The target is UPF0102 protein F4Y95_00310 from a Chloroflexota bacterium.

Target sequence: MPPLPDRKPDSKQALGTAGEDLAATYLQSRGYRIVERNYRRRWGEADIIAVDADGTQVIVEVRSRSDRRYAVEAAQSVGPRKQRQLRRLAHGWLAEQESEIDIRVDVMIIAPDHSGRLAVVAHIQDAIEDEPIDD

Starting nanobody binder, numbered sequentially along the chain: ELQLVESGGGLVQAGGSLTVSCAASGRISRLKILGWSRQAPGKERELVAVIIPNNPILYADTVKGRFTISRDNAKNTLYLQMNSLKPEDTAMYYCAAVKFGSDPSEYWGQGTQVTVSG

This is the structural model for those sequences.
Amino acid sequence: MPPLPDRKPDSKQALGTAGEDLAATYLQSRGYRIVERNYRRRWGEADIIAVDADGTQVIVEVRSRSDRRYAVEAAQSVGPRKQRQLRRLAHGWLAEQESEIDIRVDVMIIAPDHSGRLAVVAHIQDAIEDEPIDD
Amino acid sequence: ELQLVESGGGLVQAGGSLTVSCAASGRISRLKILGWSRQAPGKERELVAVIIPNNPILYADTVKGRFTISRDNAKNTLYLQMNSLKPEDTAMYYCAAVKFGSDPSEYWGQGTQVTVSG
Repeated sequence: MPPLPDRKPDSKQALGTAGEDLAATYLQSRGYRIVERNYRRRWGEADIIAVDADGTQVIVEVRSRSDRRYAVEAAQSVGPRKQRQLRRLAHGWLAEQESEIDIRVDVMIIAPDHSGRLAVVAHIQDAIEDEPIDD
Repeated sequence: ELQLVESGGGLVQAGGSLTVSCAASGRISRLKILGWSRQAPGKERELVAVIIPNNPILYADTVKGRFTISRDNAKNTLYLQMNSLKPEDTAMYYCAAVKFGSDPSEYWGQGTQVTVSG
């Protein structure tokens, strides 16, 4: 069996996987129940589906960066195409659960803290709203 | 389209204080990310302070304890109170916001210059 590949593109993938694991642990510590990880359909994928302490279903998109300075850029990487994909996944998930219970889409940002260990930088609740923000 | 206009920059002596403001053309109470970045000559833009609702306020290590970010939703204004200013704080200070569902999703002002002498 060959040794684990040390792939530079995979340091980005490994960061993403570690970030998703941390996000799930963080949510559980906040009273969420994790229902699904890596939920995939033909039209898209969601990192985490959870239920918050109030019973609201939550799709969580996780964005990881190697440096805290990119926290804002991590949030902006959830662009219009991804937002439409996540909305569609939310709708499909509710249909599969035969539920009319509210669902929301959150964004979590993961980056190293001062010690260099990954941490939750932000949990942006209801980040992707149905109504546009009034200008 | 959301527009951001900074003001309040200027020249201040080291050890002094200054508050910069960012007026928004739209309601900021529903924005998910509001913040300040800065860029000194010859350097990359760096994050200074960010408000993300229901999260701890993020400060750059170089300003933590000296700078305070705040907002006034009624006035649609974001503030950065800068105390104990150092020459190293000299930079163009930019207000920024992230508005999901937009293209672009990131909005910046044109900046206000802060110069710290001494």

All structures and outcomes here are computed rather than measured, so real binding may differ.

What does p.Arg30Tyr + p.Val50Ala + p.Asn55Asp do to the starting binder? It is predicted to impair binding. Originally, Arg30 in CDR1 forms a salt bridge with target Glu131, while in CDR2 Val50 grazes target Val72 and Asn55 hydrogen-bonds to the backbone of target His123. The mutant cannot be placed reliably, so the fate of these contacts is unknown.

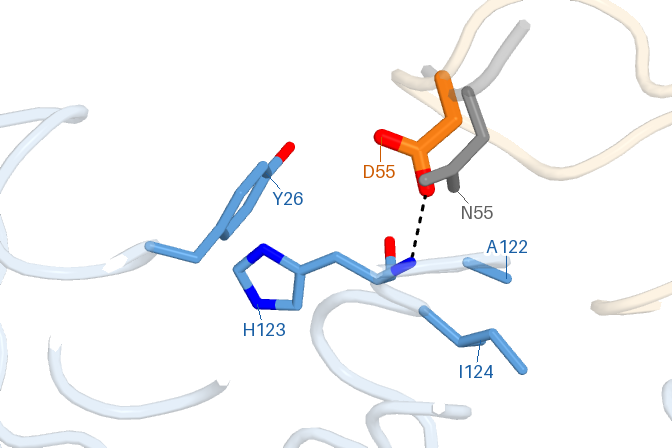
The p.Asn55Asp site, with the old side chain gray, the new one orange and target residues, including Ala122 and His123, blue. Throughout, dashed lines are the polar contacts of just the one model drawn; the text goes by what most predictions agree on, which may be fewer bonds.

How does p.Lys99Tyr + p.Phe100Gln + p.Glu106Ser fare in CDR3? Predicted binding is reduced, and the starting design remains the running best. Phe100 rests against target Val78, Gln83, Ile124 and Ala127. Polar glutamine may suit this mostly nonpolar patch poorly, but the mutant's placement is uncertain and the other substitutions could contribute.

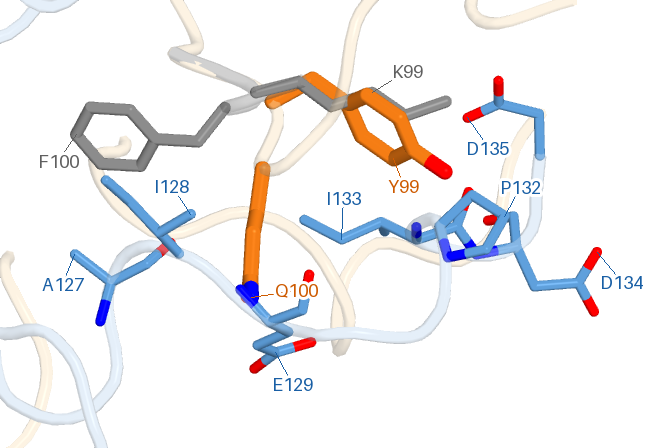
Substitutions p.Lys99Tyr + p.Phe100Gln, overlaid on the earlier pose near target Ala127 and Ile133.

What about p.Leu31Ile + p.Phe100Leu + p.Asp103Leu? This mutant is predicted to boost binding greatly and becomes the running best. The binder shifts, with Leu100 against target Ala75 and Ala127. Leu103 meets target Pro80 as aspartate did, and binder position 31 still lacks a steady partner. Leucine may fit these nonpolar surfaces better, though no substitution is isolated.

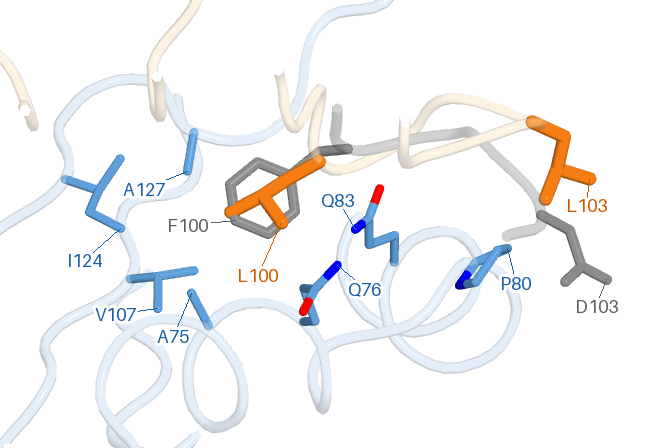
Substitutions p.Phe100Leu + p.Asp103Leu with target Ala75, Pro80 and Ala127.

What follows from p.Leu100Phe + p.Gly101His? Predicted binding is sharply reduced. In the running best, the Gly101 backbone hydrogen-bonds to target Gln83. Two larger neighboring side chains might crowd this part of CDR3, but there is no dependable mutant structure to confirm it.

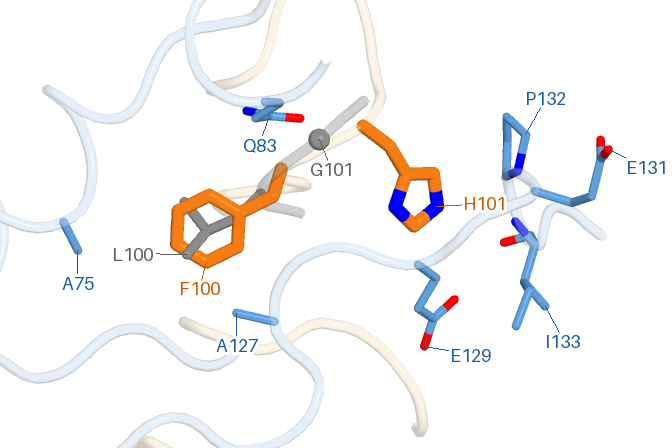
Substitutions p.Leu100Phe + p.Gly101His with target Ala75, Gln83 and Ala127.

Does p.Lys32Phe + p.Leu100Lys help or hurt? It is predicted to diminish binding severely. Phe32 keeps the CDR1 contact with target Ile124. In a shifted pose, Lys100 leaves target Ala75 and forms a salt bridge with target Asp126, while binder Lys99 pairs with target Asp135. The new charge pairs may not repay the lost nonpolar packing.

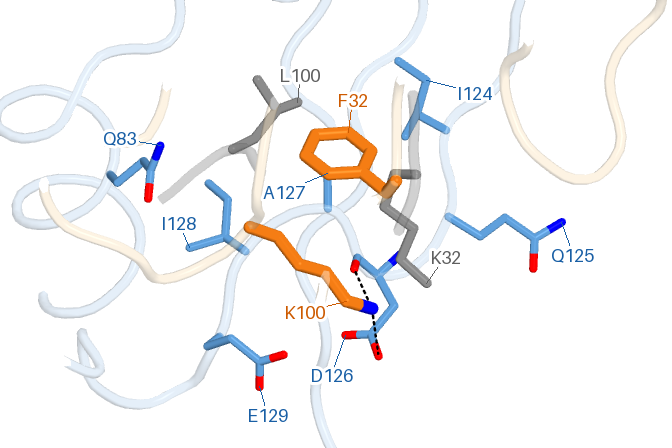
Substitutions p.Lys32Phe + p.Leu100Lys beside target Ile124, Asp126 and Ala127.

How does the binder respond to p.Tyr59Glu + p.Val98Ile? Predicted binding is improved, and both substitutions are kept. Unlike the tyrosine, Glu59 in CDR2 engages target Arg68, through a backbone hydrogen bond, and framework Asp61 gains a hydrogen bond to target His114. Ile98 in CDR3 lies against target Gln76 as valine did. Its extra carbon, or the negative charge near the arginine, may help.

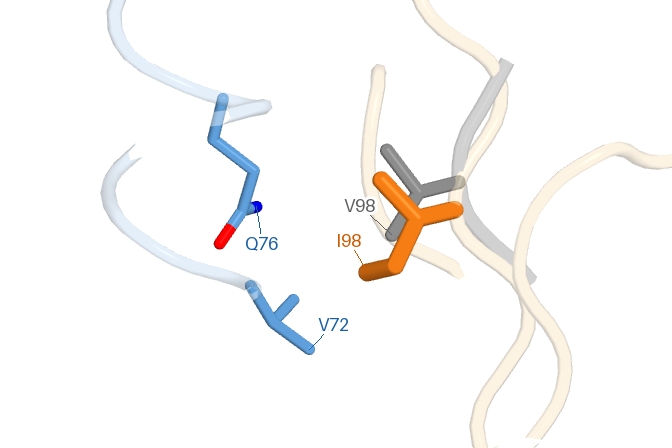
Substitution p.Val98Ile with target Val72 and Gln76.

What is the effect of p.Lys32Asn + p.Leu100Phe + p.Leu103Asp + p.Glu106Asp? The combination is predicted to impair binding. Phe100 reaches more of the target than leucine does, but the binder moves. Asn32 loses the lysine's hold on target Ile124 and Gln125, and Asp106 lets go of target Gln76. Richer packing at one position apparently fails to offset losses elsewhere.

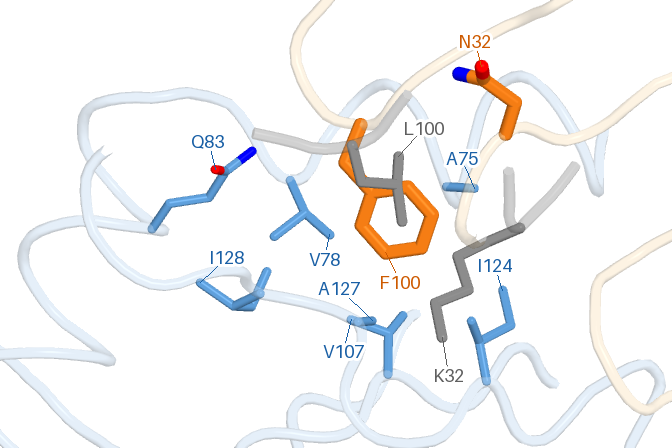
Substitutions p.Lys32Asn + p.Leu100Phe with target Ala75, Val78 and Ile124.

Where does p.Ile33Trp + p.Asn55Tyr + p.Leu58Glu lead? Predicted binding is greatly reduced. In the running best, Ile33 touches target Val72 and Ile124, while Asn55 and Leu58 line the target strand from Val121 to His123. Bulky rings and a charge beside valine could disturb this fit, although the mutant's position is unresolved.

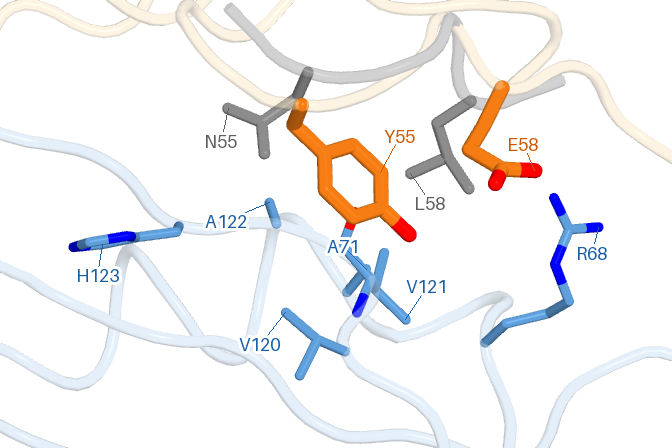
Substitutions p.Asn55Tyr + p.Leu58Glu, overlaid on the earlier pose beside target Val121 to His123.

And p.Lys32Tyr + p.Glu59Trp? This pair is predicted to diminish binding strongly. Neither aromatic residue finds a steady partner, so their predecessors' contacts with target Ile124, Gln125 and Arg68 disappear. The pose also shifts, and binder Ile33 parts from target Val72.

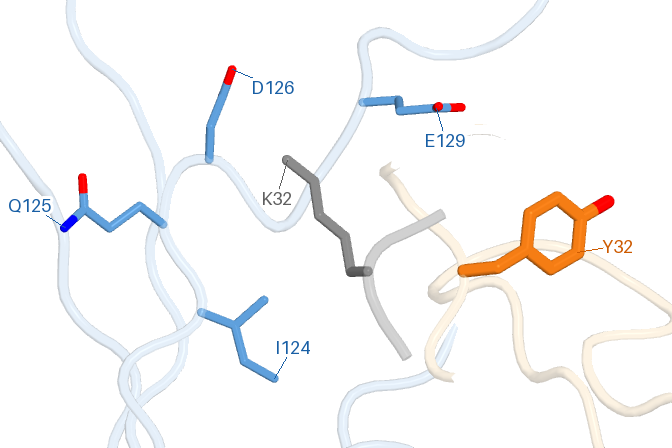
Substitution p.Lys32Tyr near target Ile124, Gln125 and Asp126.

What happens with p.Pro53Thr + p.Ile57Pro + p.Ser102Leu + p.Leu103Asp? The set is predicted to improve binding and joins the running best. Where Ser102 only brushes target Ile133, Leu102 nestles against target Gln83, Arg87 and Ile128, its backbone hydrogen-bonding to that glutamine. As the binder shifts, Pro104 takes over target Pro80 from residue 103, and Arg30 pairs with target Glu131. Thr53 makes only slight contact and Pro57 nothing steady, so Leu102 is a plausible but unproven source of the gain.

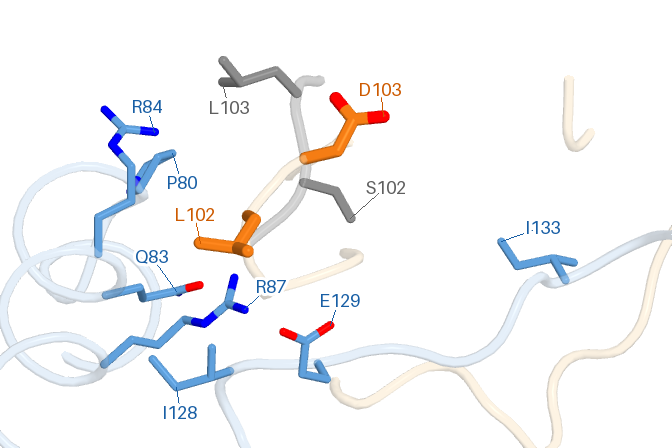
Substitutions p.Ser102Leu + p.Leu103Asp with target Pro80, Gln83, Arg87 and Ile128.

What comes of restoring starting residues with p.Ile31Leu + p.Thr53Pro + p.Leu100Phe? Predicted binding is markedly reduced. Phe100 gains target Val78, Ile124 and Ala127 but gives up Gln76. Meanwhile, CDR1 loses contacts with target Val72, Gln125, Glu131 and Ile133. That loosening may outweigh what the ring adds.

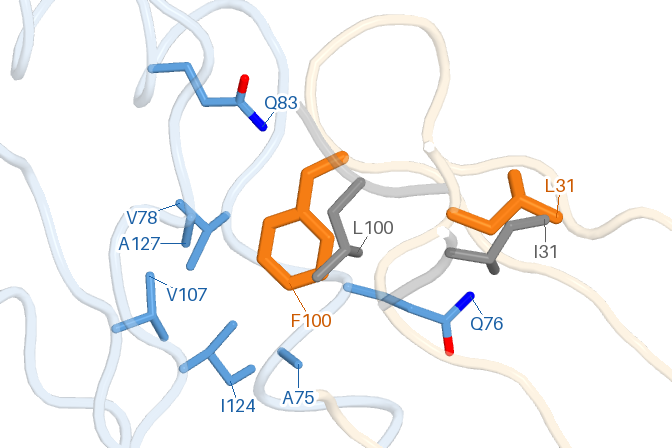
Substitutions p.Ile31Leu + p.Leu100Phe with target Ala75, Val78 and Ile124.

How does p.Ile33Phe + p.Glu59Val compare with the running best? It is predicted to impair binding. Phe33 keeps target Val72 and adds Ala75 and Ile124, and the Val59 backbone bonds to target Arg68. However, binder Ile52 loses target Ile124 and binder Lys32 loses its bond to target Asp126, suggesting that the ring displaces its neighbors.

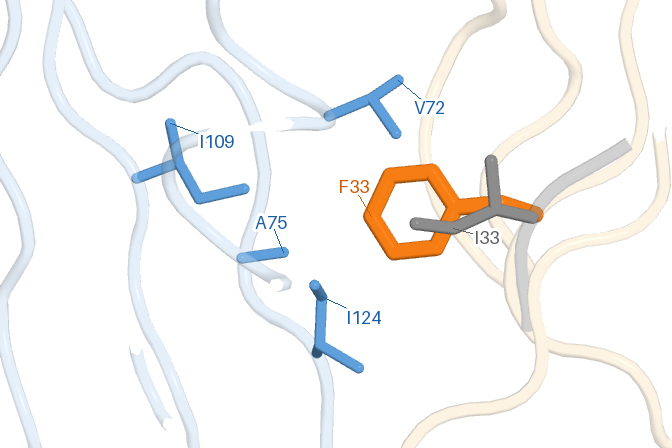
Substitution p.Ile33Phe among target Val72, Ala75 and Ile124.

What does p.Asn55Thr + p.Glu106Ser bring? Predicted binding is reduced by a wide margin. Thr55 preserves the contacts with target Ala122 and His123, and Ser106 still hydrogen-bonds to target Gln76, so the local contacts do not explain the drop. Farther away, binder Leu100 and Leu102 lose some packing, which may matter more.

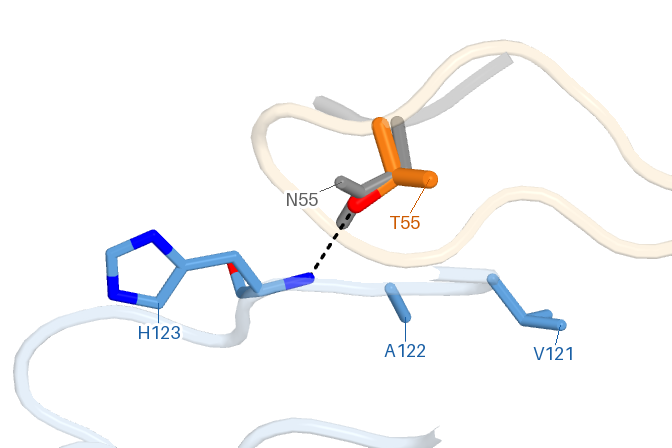
Substitution p.Asn55Thr beside target Val121, Ala122 and His123.

How about p.Asn55Leu + p.Leu58Ile + p.Gly101His + p.Leu102Ile? Together they are predicted to impair binding severely, and no trustworthy pose emerges. Leucine lacks the polar side chain that Asn55 offers near target His123, and isoleucine's earlier branching could alter packing at target Val121 and Ile128. Their effects cannot be separated from that of binder His101.

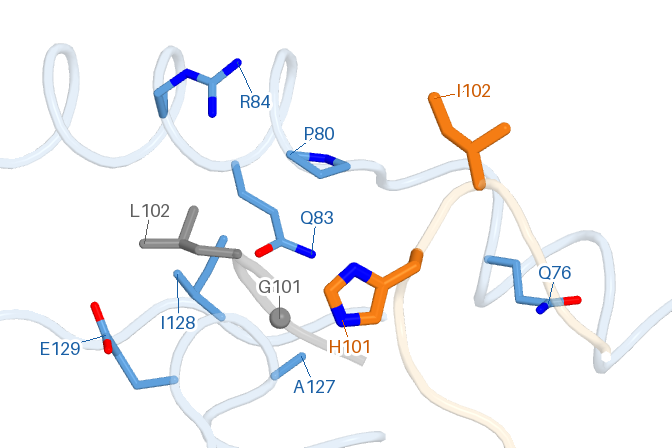
Substitutions p.Gly101His + p.Leu102Ile, overlaid on the earlier pose near target Gln83 and Ile128.

Which way does p.Gly101Ser + p.Glu106Asp go? It is predicted to diminish binding greatly. The Ser101 backbone bonds to target Gln83, which glycine now only skims, and Asp106 retains the bond to target Gln76. Yet binder Ile33, Asp61 and Leu102 lose contacts with target Val72, Arg68 and Ile128, respectively. Even small substitutions seem able to unsettle distant contacts.

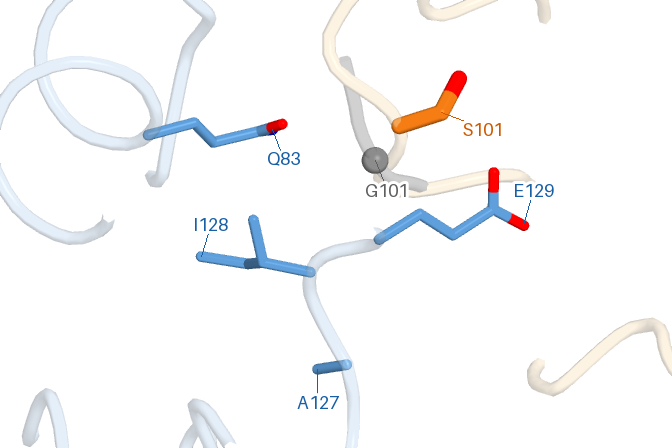
Substitution p.Gly101Ser with target Gln83, Ala127 and Ile128.

What results from p.Ile52Glu + p.Gly101Asn? Predicted binding is steeply reduced. Ile52 in CDR2 covers target Ala122 and Ile124, where burying a charge would probably be costly, and asparagine adds bulk to CDR3. The modelled complex is too uncertain to tell which matters.

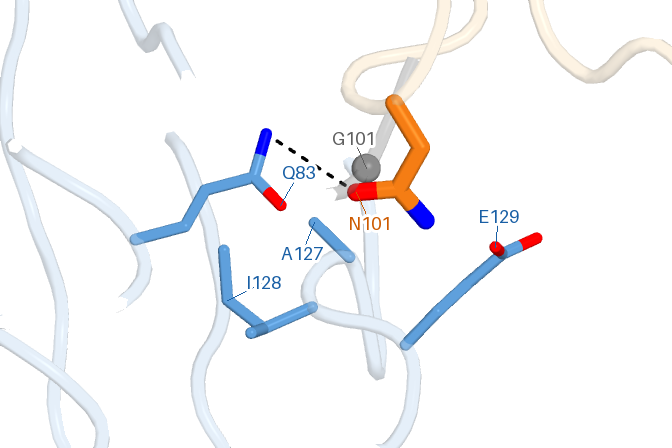
Substitution p.Gly101Asn near target Gln83 and Ala127 to Glu129.

How does p.Leu58Asn + p.Gly101Val turn out? It is predicted to impair binding heavily, so the running best stands. Asparagine replaces a nonpolar partner of target Val121, and valine restricts a backbone that glycine leaves flexible. Without a reliable placement, both explanations remain tentative.

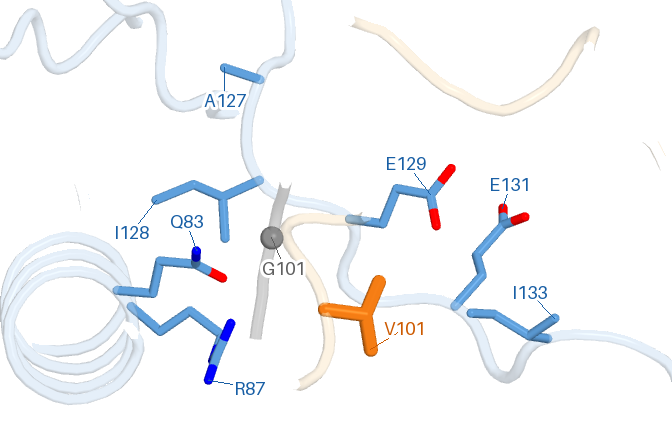
Substitution p.Gly101Val with target Gln83, Arg87 and Ile128.

The best design overall carries p.Leu31Ile + p.Pro53Thr + p.Ile57Pro + p.Tyr59Glu + p.Val98Ile + p.Phe100Leu + p.Ser102Leu. Its predicted binding is greatly improved over the start, and its interface is modelled with confidence.

Final sequence: ELQLVESGGGLVQAGGSLTVSCAASGRISRIKILGWSRQAPGKERELVAVIITNNPPLEADTVKGRFTISRDNAKNTLYLQMNSLKPEDTAMYYCAAIKLGLDPSEYWGQGTQVTVSG

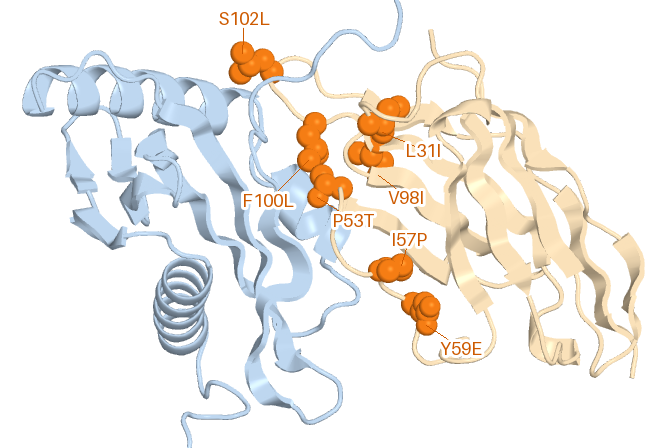
The whole final complex, with the target pale blue, the binder pale orange and side chains that differ from the start as orange spheres.

The predictions favor medium-sized aliphatic side chains in CDR3: Ile98 and Leu100 at the target's helical Ala75 and Gln76 patch, and Leu102 against target Gln83, Arg87 and Ile128. Binder Pro104 covers target Pro80, and binder Glu106 hydrogen-bonds to target Gln76. Along target Val121 to Asp126, they favor nonpolar Ile52 and Leu58 on the binder, with Asn55 and Lys32 bonding to the target backbone. Binder Ile33 and Val50 cover target Val72, binder Ile31 meets target Ile133, and binder Arg30 and Asp61 complement the charges of target Glu131 and Arg68.

The predictions disfavor mutants with aromatic residues at binder positions 32, 33 or 100, polar replacements for Ile52, Leu58 or Leu100, or any tested replacement of Asn55, Gly101 or Glu106. Because the substitutions come in groups, each preference is an inference. Overall, the models favor a binder that keeps all three loops seated over one that gains contacts at a single position while losing them elsewhere.